# Substitutions in a nanobody designed against a putative quinol monooxygenase

The target was a putative quinol monooxygenase from Alphaproteobacteria.

Target sequence: MFAVTVTFQVDPSQITPFKAAMRINAQSTLTQEEGCRQFDVCTTPERPSEVFLYEIYDNEAAFKSHMTTSHFEAFGQATKGMVISKDVKLFSEVQR

Starting nanobody, numbered sequentially along the chain: QVQLVESGGGSVQAGGSLRLSCAASGTLGDFDTLGWFRQAPGKEREGVAALNLDYGVTYYADSVKGRFTVSLDNAKNTVYLQMNSLKPEDTALYYCAAQDVDLLDITKARNFDYWGQGTQVTVSA

Here is the predicted structure of the unmutated complex.
Amino acid sequence: MFAVTVTFQVDPSQITPFKAAMRINAQSTLTQEEGCRQFDVCTTPERPSEVFLYEIYDNEAAFKSHMTTSHFEAFGQATKGMVISKDVKLFSEVQR
Amino acid sequence: QVQLVESGGGSVQAGGSLRLSCAASGTLGDFDTLGWFRQAPGKEREGVAALNLDYGVTYYADSVKGRFTVSLDNAKNTVYLQMNSLKPEDTALYYCAAQDVDLLDITKARNFDYWGQGTQVTVSA
Repeated sequence: MFAVTVTFQVDPSQITPFKAAMRINAQSTLTQEEGCRQFDVCTTPERPSEVFLYEIYDNEAAFKSHMTTSHFEAFGQATKGMVISKDVKLFSEVQR
Repeated sequence: QVQLVESGGGSVQAGGSLRLSCAASGTLGDFDTLGWFRQAPGKEREGVAALNLDYGVTYYADSVKGRFTVSLDNAKNTVYLQMNSLKPEDTALYYCAAQDVDLLDITKARNFDYWGQGTQVTVSA
């Protein structure tokens, strides 16, 4: 298994359309990609402009394939200019 | 405006090596994906390699896997393409390209918004 974590800090004026685009991306990934095992979109009222992703794929190749999908491209285009910062971590070892 | 400038092209015998460089006038970290494309005479421009800067992952066309390596030097604000075991079929004009989207699909050149002028690579039999 291959895990990906992403923490977005989003422009507060654009958080609502960002979350809408992210919901579509998460649903498309879960329904269209056989190699995606989990895709969680996490938020909290205390940090209203922060969005945390927890993603699990079969392997690194499955994650690279995710980055070639039309829904991943659509998410990137729809959210262009909305993100203040993005912190990404990749994990090649996952124990459940 | 961001400008991309390639260098390091030249002529080499088959089996040789070259390293291409792509320098940016702006910060490379402002882009999500950097790519290398090539165009041989009479052929369509094709994707060779990509580096996604946010995720730190790479992609290679099947024709160059194991021979070419893309890398980033953050300190020099420069992306490299190391080309080993060169073949006459690798003869082309090589372009550096960039986009503001986290995408590894290099089959779609139209998704790249910023392009260099190209550097010629010629591989003799």

All structures and outcomes here are a model's predictions, and none has been verified by measurement.

## Round 1: tyrosine in place of Leu104

With tyrosine in place of Leu104, the nanobody was predicted to bind less strongly than the starting design. This CDR3 leucine had rested against the target's helical Lys64 and Met67, with a backbone-to-backbone hydrogen bond to Met67. The ring may have been too bulky there, but the variant had no reliable pose to examine.

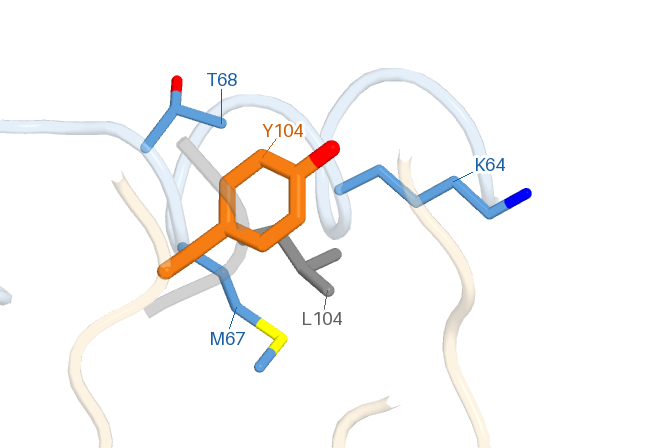
Tyrosine in place of Leu104 near Lys64, Met67 and Thr68, with the old side chain gray, the new one orange and target residues blue. Only one of the repeated predictions is pictured each time, with dashes for its possible hydrogen bonds; some don't hold up in repeat predictions, and the text doesn't count them.

## Round 2: serine in place of Gly29, glutamate in place of Asp102, leucine in place of Asn111

Benchmarked against the starting design, this variant ranked lower for predicted binding. Gly29 in CDR1 had made no lasting contact. In CDR3, Asp102 had touched the target's Phe72 and formed a salt bridge with its Lys86, while Asn111 had hydrogen-bonded to its Glu73. The new pose was uncertain, and no single substitution could be blamed.

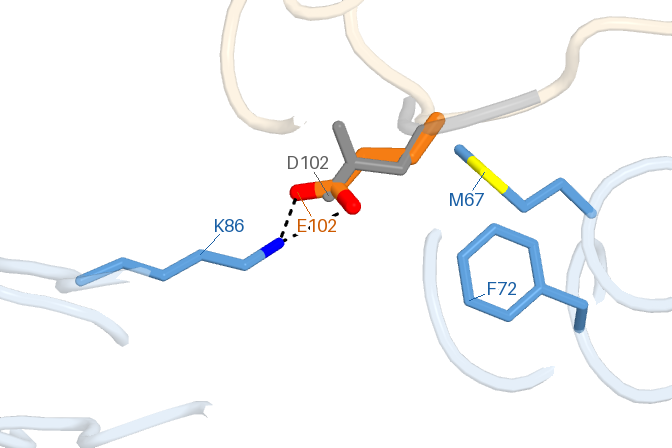
Glutamate in place of Asp102, with the target's Met67, Phe72 and Lys86.

## Round 3: aspartate in place of Tyr55

The model's verdict on aspartate in place of Tyr55 was greatly reduced binding. This CDR2 ring had lain against a hydrophobic patch on the target, formed by strand residues Val4, Val6 and Val88 and helical Phe63 and Met67. No dependable pose emerged, but a short, charged side chain would cover little of that surface and be costly to bury.

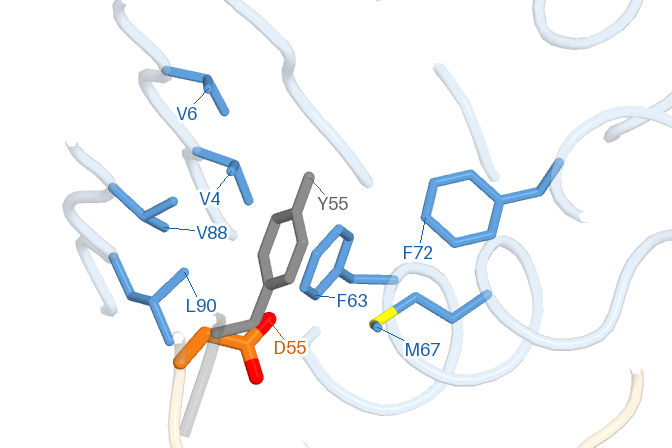
Aspartate in place of Tyr55, laid onto the earlier design's pose near the target's Val4, Val6, Phe63, Met67 and Val88.

## Round 4: glutamate in place of Asp54

Predicted binding with glutamate in place of Asp54 was severely impaired. The CDR2 aspartate had leaned on the target's Lys86 and formed a salt bridge with it. Glutamate kept the charge, so its extra length was the likely difficulty, although the model could not place the variant with confidence.

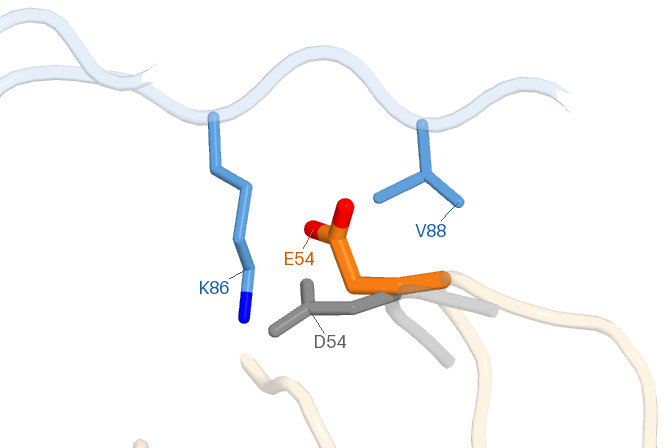
Glutamate in place of Asp54, with the target's Lys86 and Val88.

## Round 5: serine in place of Thr58, asparagine in place of Val101, glutamate in place of Asp102

Together, these substitutions hurt computed binding badly. Thr58 in CDR2 had hydrogen-bonded through its backbone to the target's Lys64, and Val101 in CDR3 had sat against the target's Gly76. Lengthening Asp102 might have disturbed its salt bridge, but with no trustworthy pose and several changes at once, the cause stayed open.

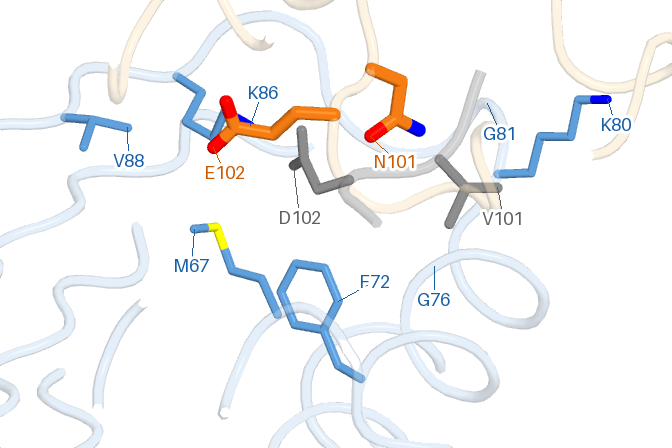
Glutamate in place of Asp102 and asparagine in place of Val101, with the target's Phe72, Gly76, Lys80 and Lys86.

## Round 6: asparagine in place of Asp54, lysine in place of Leu104, threonine in place of Asn111

In the model, this variant seemed to bind far less strongly than the starting design, which remained the best design so far. Asn54 removed a charge that had paired with the target's Lys86, Lys104 put a positive charge where leucine had touched the target's Lys64, and Thr111 shortened the partner of the target's Glu73. Any of these could have mattered, and the pose was unresolved.

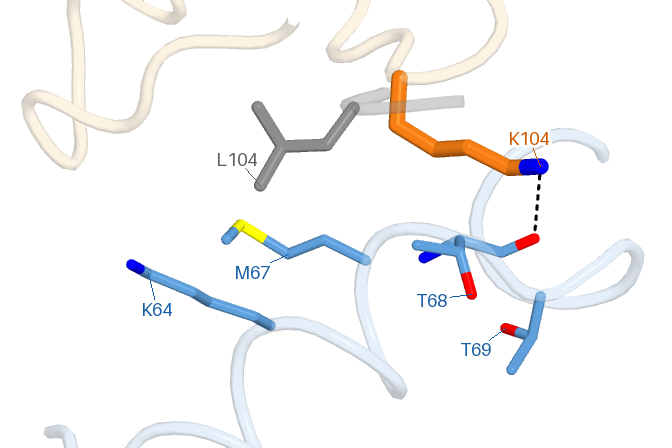
Lysine in place of Leu104, with the target's Lys64, Met67 and Thr68.

## Round 7: aspartate in place of Thr58, isoleucine in place of Leu103, leucine in place of Asn111

Compared with the starting design, this combination ranked higher for predicted binding and became the best design so far. Asp58 kept the backbone hydrogen bond to the target's Lys64 and added a salt bridge to it. In CDR3, Ile103 touched the target's Glu73 as leucine had, while Leu111 traded a hydrogen bond to Glu73 for packing against it. The new charge pair was an appealing explanation, but it was never tested alone.

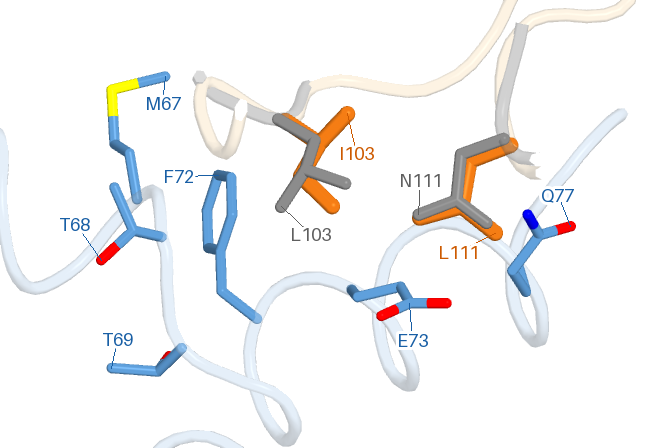
Isoleucine in place of Leu103 and leucine in place of Asn111, with the target's Thr68, Phe72, Glu73 and Gln77.

## Round 8: asparagine in place of Val101

The computed verdict on asparagine in place of Val101 was improved binding, and it was carried forward. Valine had rested on the target's Gly76 and Lys80, whereas the amide hydrogen-bonded to the backbone of its Glu73. The nanobody's Ile103 also reached the target's Thr68, and its Asp113 lost a salt bridge to Lys80. The new hydrogen bond to the helix may have helped outweigh that loss.

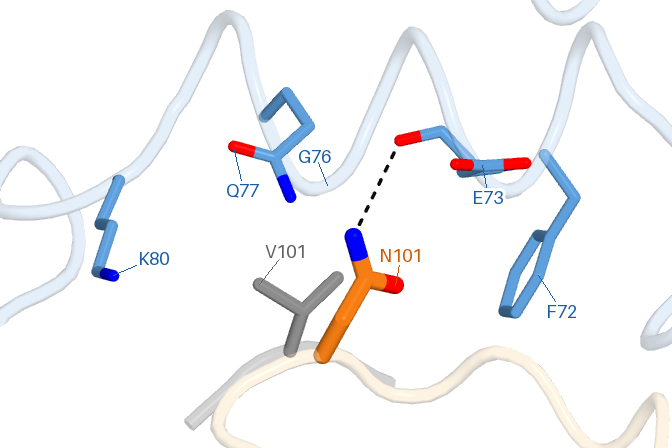
Asparagine in place of Val101, with the target's Glu73, Gly76 and Lys80.

## Round 9: valine in place of Asn52, glutamate in place of Ile103, methionine in place of Leu104

Modelled binding under these substitutions was heavily impaired. Val52 in CDR2 lost asparagine's contact with the target's Met67, and Met104 held on to Met67 but no longer touched Lys64. Glu103 brought a negative charge close to the target's Glu73, a likely source of repulsion. The nanobody's Lys108 gained a hydrogen bond to the backbone of the target's Thr68, evidently too little to compensate.

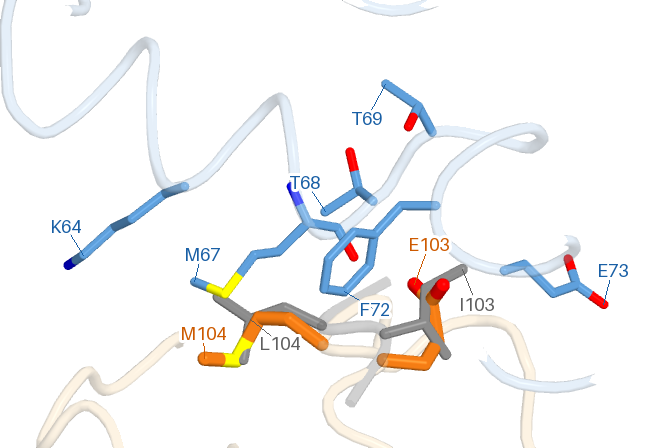
Glutamate in place of Ile103 and methionine in place of Leu104, with the target's Lys64, Met67, Thr68 and Glu73.

## Round 10: leucine in place of Asn52

Leucine in place of Asn52 hurt predicted binding greatly. It still touched the target's Met67, but the nanobody's Ile103 left Thr68, and its Leu104 lost both the Lys64 contact and the backbone hydrogen bond to Met67. Since a change in CDR2 displaced contacts in CDR3, the asparagine may have helped seat the loops together.

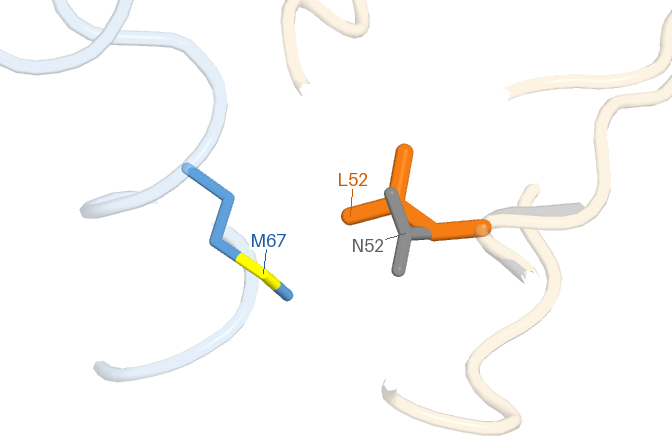
Leucine in place of Asn52, with the target's Met67.

## Round 11: proline in place of Tyr55, glutamate in place of Asp102, threonine in place of Leu111

This variant was predicted to bind far less strongly than the best design so far, and its pose was unreliable. Proline removed the ring that now lay against the target's Phe63, Met67, Phe72 and Val88, and would also constrain CDR2. The other substitutions altered the partners of the target's Lys86 and Glu73, so the effects could not be separated.

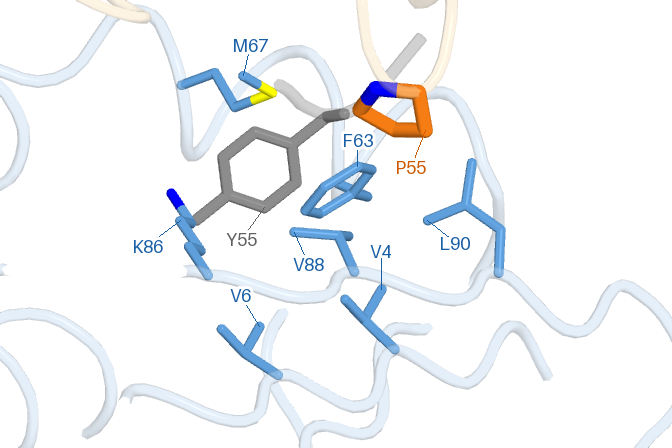
Proline in place of Tyr55, with the target's Val4, Val6, Phe63, Met67 and Val88.

## Round 12: phenylalanine in place of Tyr55

Against the best design so far, phenylalanine in place of Tyr55 ranked lower for computed binding. The ring stayed on the target's Phe63, Met67 and Val88, gaining Val4 and Val6 but losing Phe72. Tyrosine's hydroxyl had shown no hydrogen bond to the target in that design, so the contacts did not readily explain the preference.

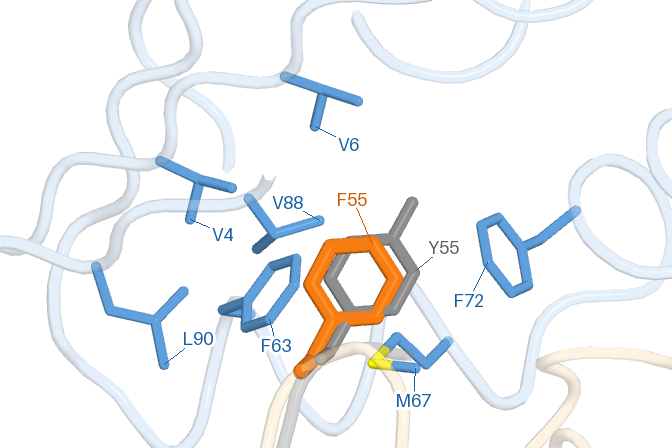
Phenylalanine in place of Tyr55, with the target's Val4, Val6, Phe63, Met67, Phe72 and Val88.

## Round 13: glutamate in place of Asp54

The predicted verdict on glutamate in place of Asp54, now in the updated design, was again greatly reduced binding. This time the pose was interpretable: glutamate still touched the target's Lys86, but the salt bridge was gone. The pairing apparently depended on the carboxylate's position as well as its charge.

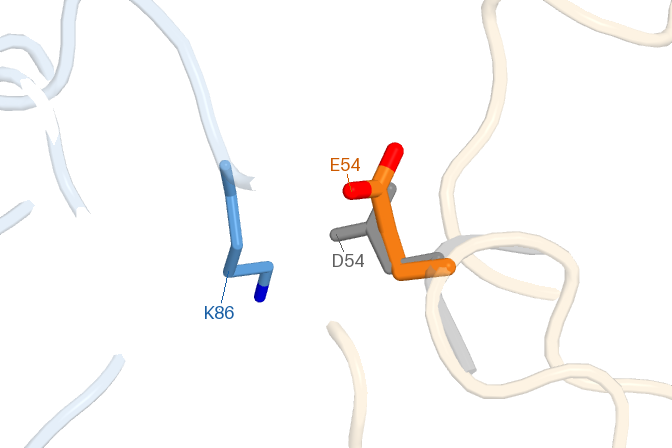
Glutamate in place of Asp54, with the target's Lys86.

## Round 14: valine in place of Asp102

Expected binding with valine in place of Asp102 was severely impaired, and the model found no convincing pose. Aspartate had both touched the target's Phe72 and paired with its Lys86. Valine might suit the aromatic neighbor, but it offered the lysine no countercharge.

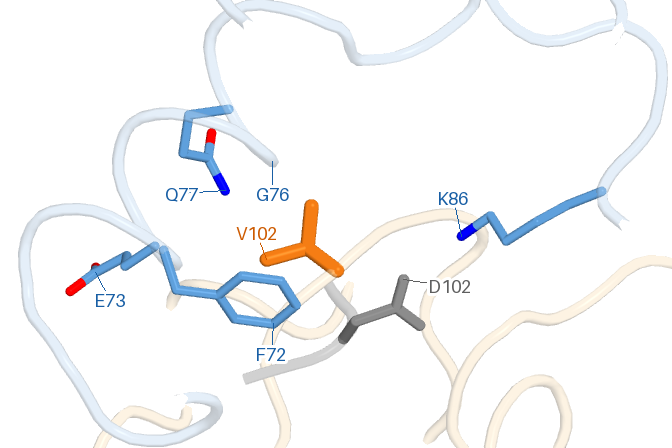
Valine in place of Asp102, with the target's Phe72, Gly76 and Lys86.

## Round 15: serine in place of Ile103

Serine in place of Ile103 helped predicted binding greatly, giving a new best design so far. It kept the contact with the target's Glu73 and gave up Thr68, while the nanobody's Asn101 now packed against Glu73 too. The nanobody's Leu104 left Lys64, and its Lys108 lost a salt bridge to Glu73. These mixed changes did not account for so large a gain, though a small, neutral polar residue may sit more comfortably beside the glutamate.

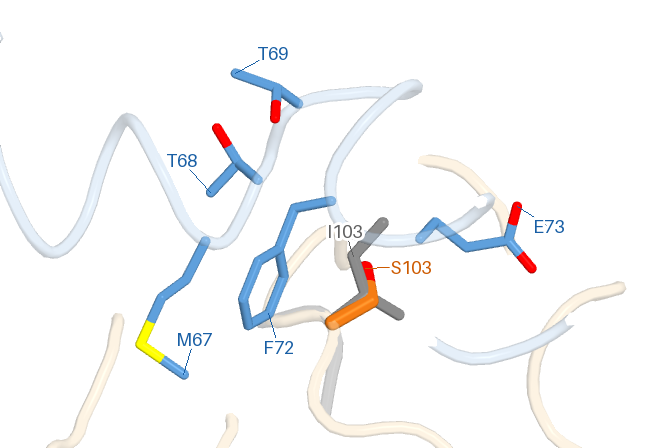
Serine in place of Ile103, with the target's Thr68, Phe72 and Glu73.

## Round 16: tryptophan in place of Asp102

With tryptophan in place of Asp102, the nanobody seemed in the model to bind less strongly than the best design so far. The indole spread over the target's Phe72, Phe75, Gly76 and Lys86, and new hydrogen bonds linked the nanobody's Tyr55 to Lys86 and its Asp100 backbone to Lys80. However, Lys86 lost its salt bridges to both Asp102 and Asp54, which probably cost more than the added packing returned.

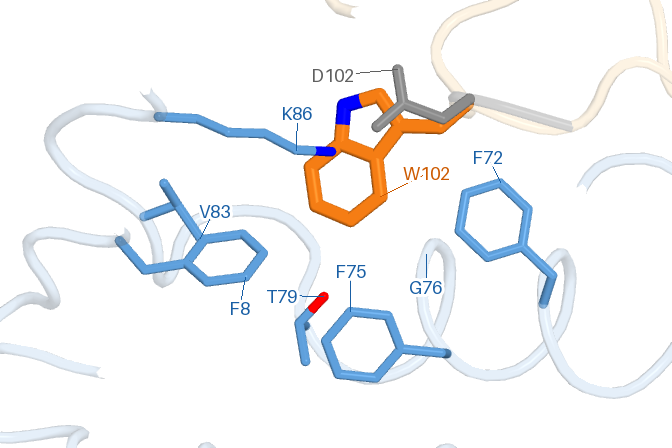
Tryptophan in place of Asp102, with the target's Phe72, Phe75, Gly76 and Lys86.

## Round 17: serine in place of Leu104

Measured against the best design so far, serine in place of Leu104 ranked lower in the binding predictions. The backbone hydrogen bond to the target's Met67 survived, but the packing against it did not. The nanobody's Tyr55 and Tyr59 gained hydrogen bonds to Lys86 and the Lys64 backbone respectively, while its Asp54 and Asn101 lost packing. Serine was probably too small to cover the methionine.

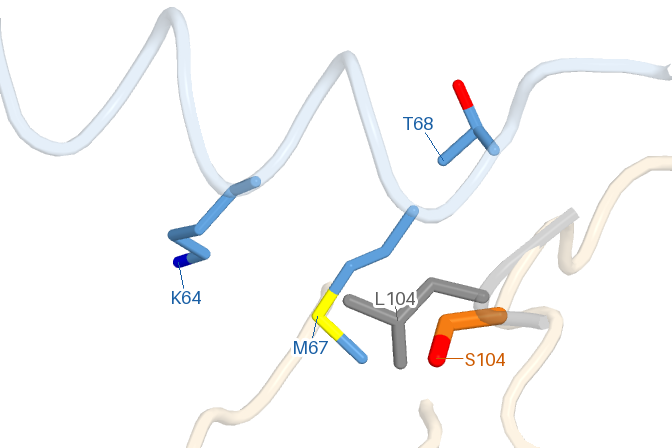
Serine in place of Leu104, with the target's Lys64, Met67 and Thr68.

## Round 18: tyrosine in place of Leu104

The model's verdict on tyrosine in place of Leu104, in this later design, was greatly reduced binding. The backbone hydrogen bond persisted, but the ring lay on the target's Thr68 instead of Met67, and the nanobody's Tyr59 lost its own Thr68 contact. Both a smaller and a larger side chain had thus left Met67, suggesting that leucine's shape mattered.

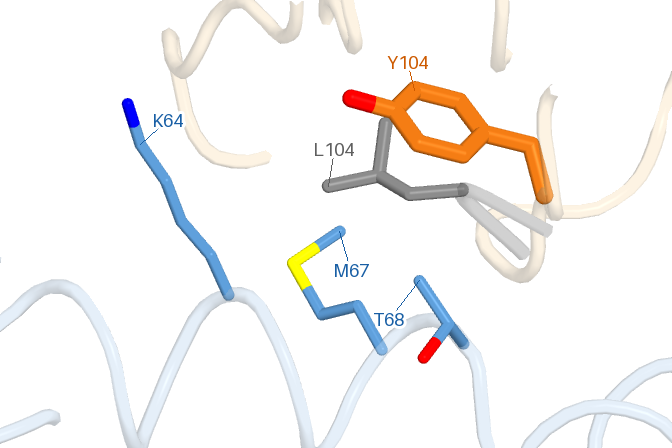
Tyrosine in place of Leu104, with the target's Lys64, Met67 and Thr68.

## The final design and what the target wants

The best design overall came from round 15 and carried Asp58, Asn101, Ser103 and Leu111. It was predicted to bind far better than the starting nanobody, with a confidently modelled interface.

Final sequence: QVQLVESGGGSVQAGGSLRLSCAASGTLGDFDTLGWFRQAPGKEREGVAALNLDYGVDYYADSVKGRFTVSLDNAKNTVYLQMNSLKPEDTALYYCAAQDNDSLDITKARLFDYWGQGTQVTVSA

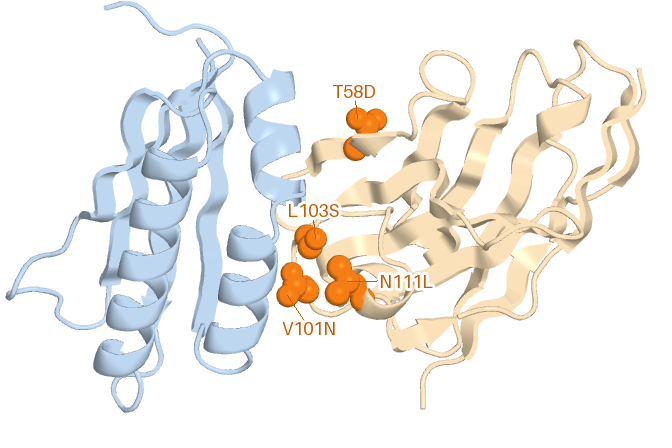
The final complex, with the target pale blue, the nanobody pale orange and the side chains that differ from the start as orange spheres.

The predictions favored tyrosine at nanobody position 55, covering the target's hydrophobic patch of Val4, Val6, Phe63, Met67, Phe72 and Val88, even over phenylalanine. Around the target's Met67, they favored Asn52 and Leu104, the latter supplying both packing and a backbone hydrogen bond.

For the target's Lys86, they favored aspartates at nanobody positions 54 and 102. Near its Glu73, they favored neutral polar residues: asparagine at 101 to reach the helix backbone, and a small serine at 103. Asp58, paired with the target's Lys64, and Leu111, against its Glu73, were supported only as part of a combination.

The predictions argued against charge at position 55, a longer acid at 54, hydrophobic replacements at 52 or 102, and serine or tyrosine at 104. An acid at 103 also looked unwise, although it was tried only alongside other substitutions.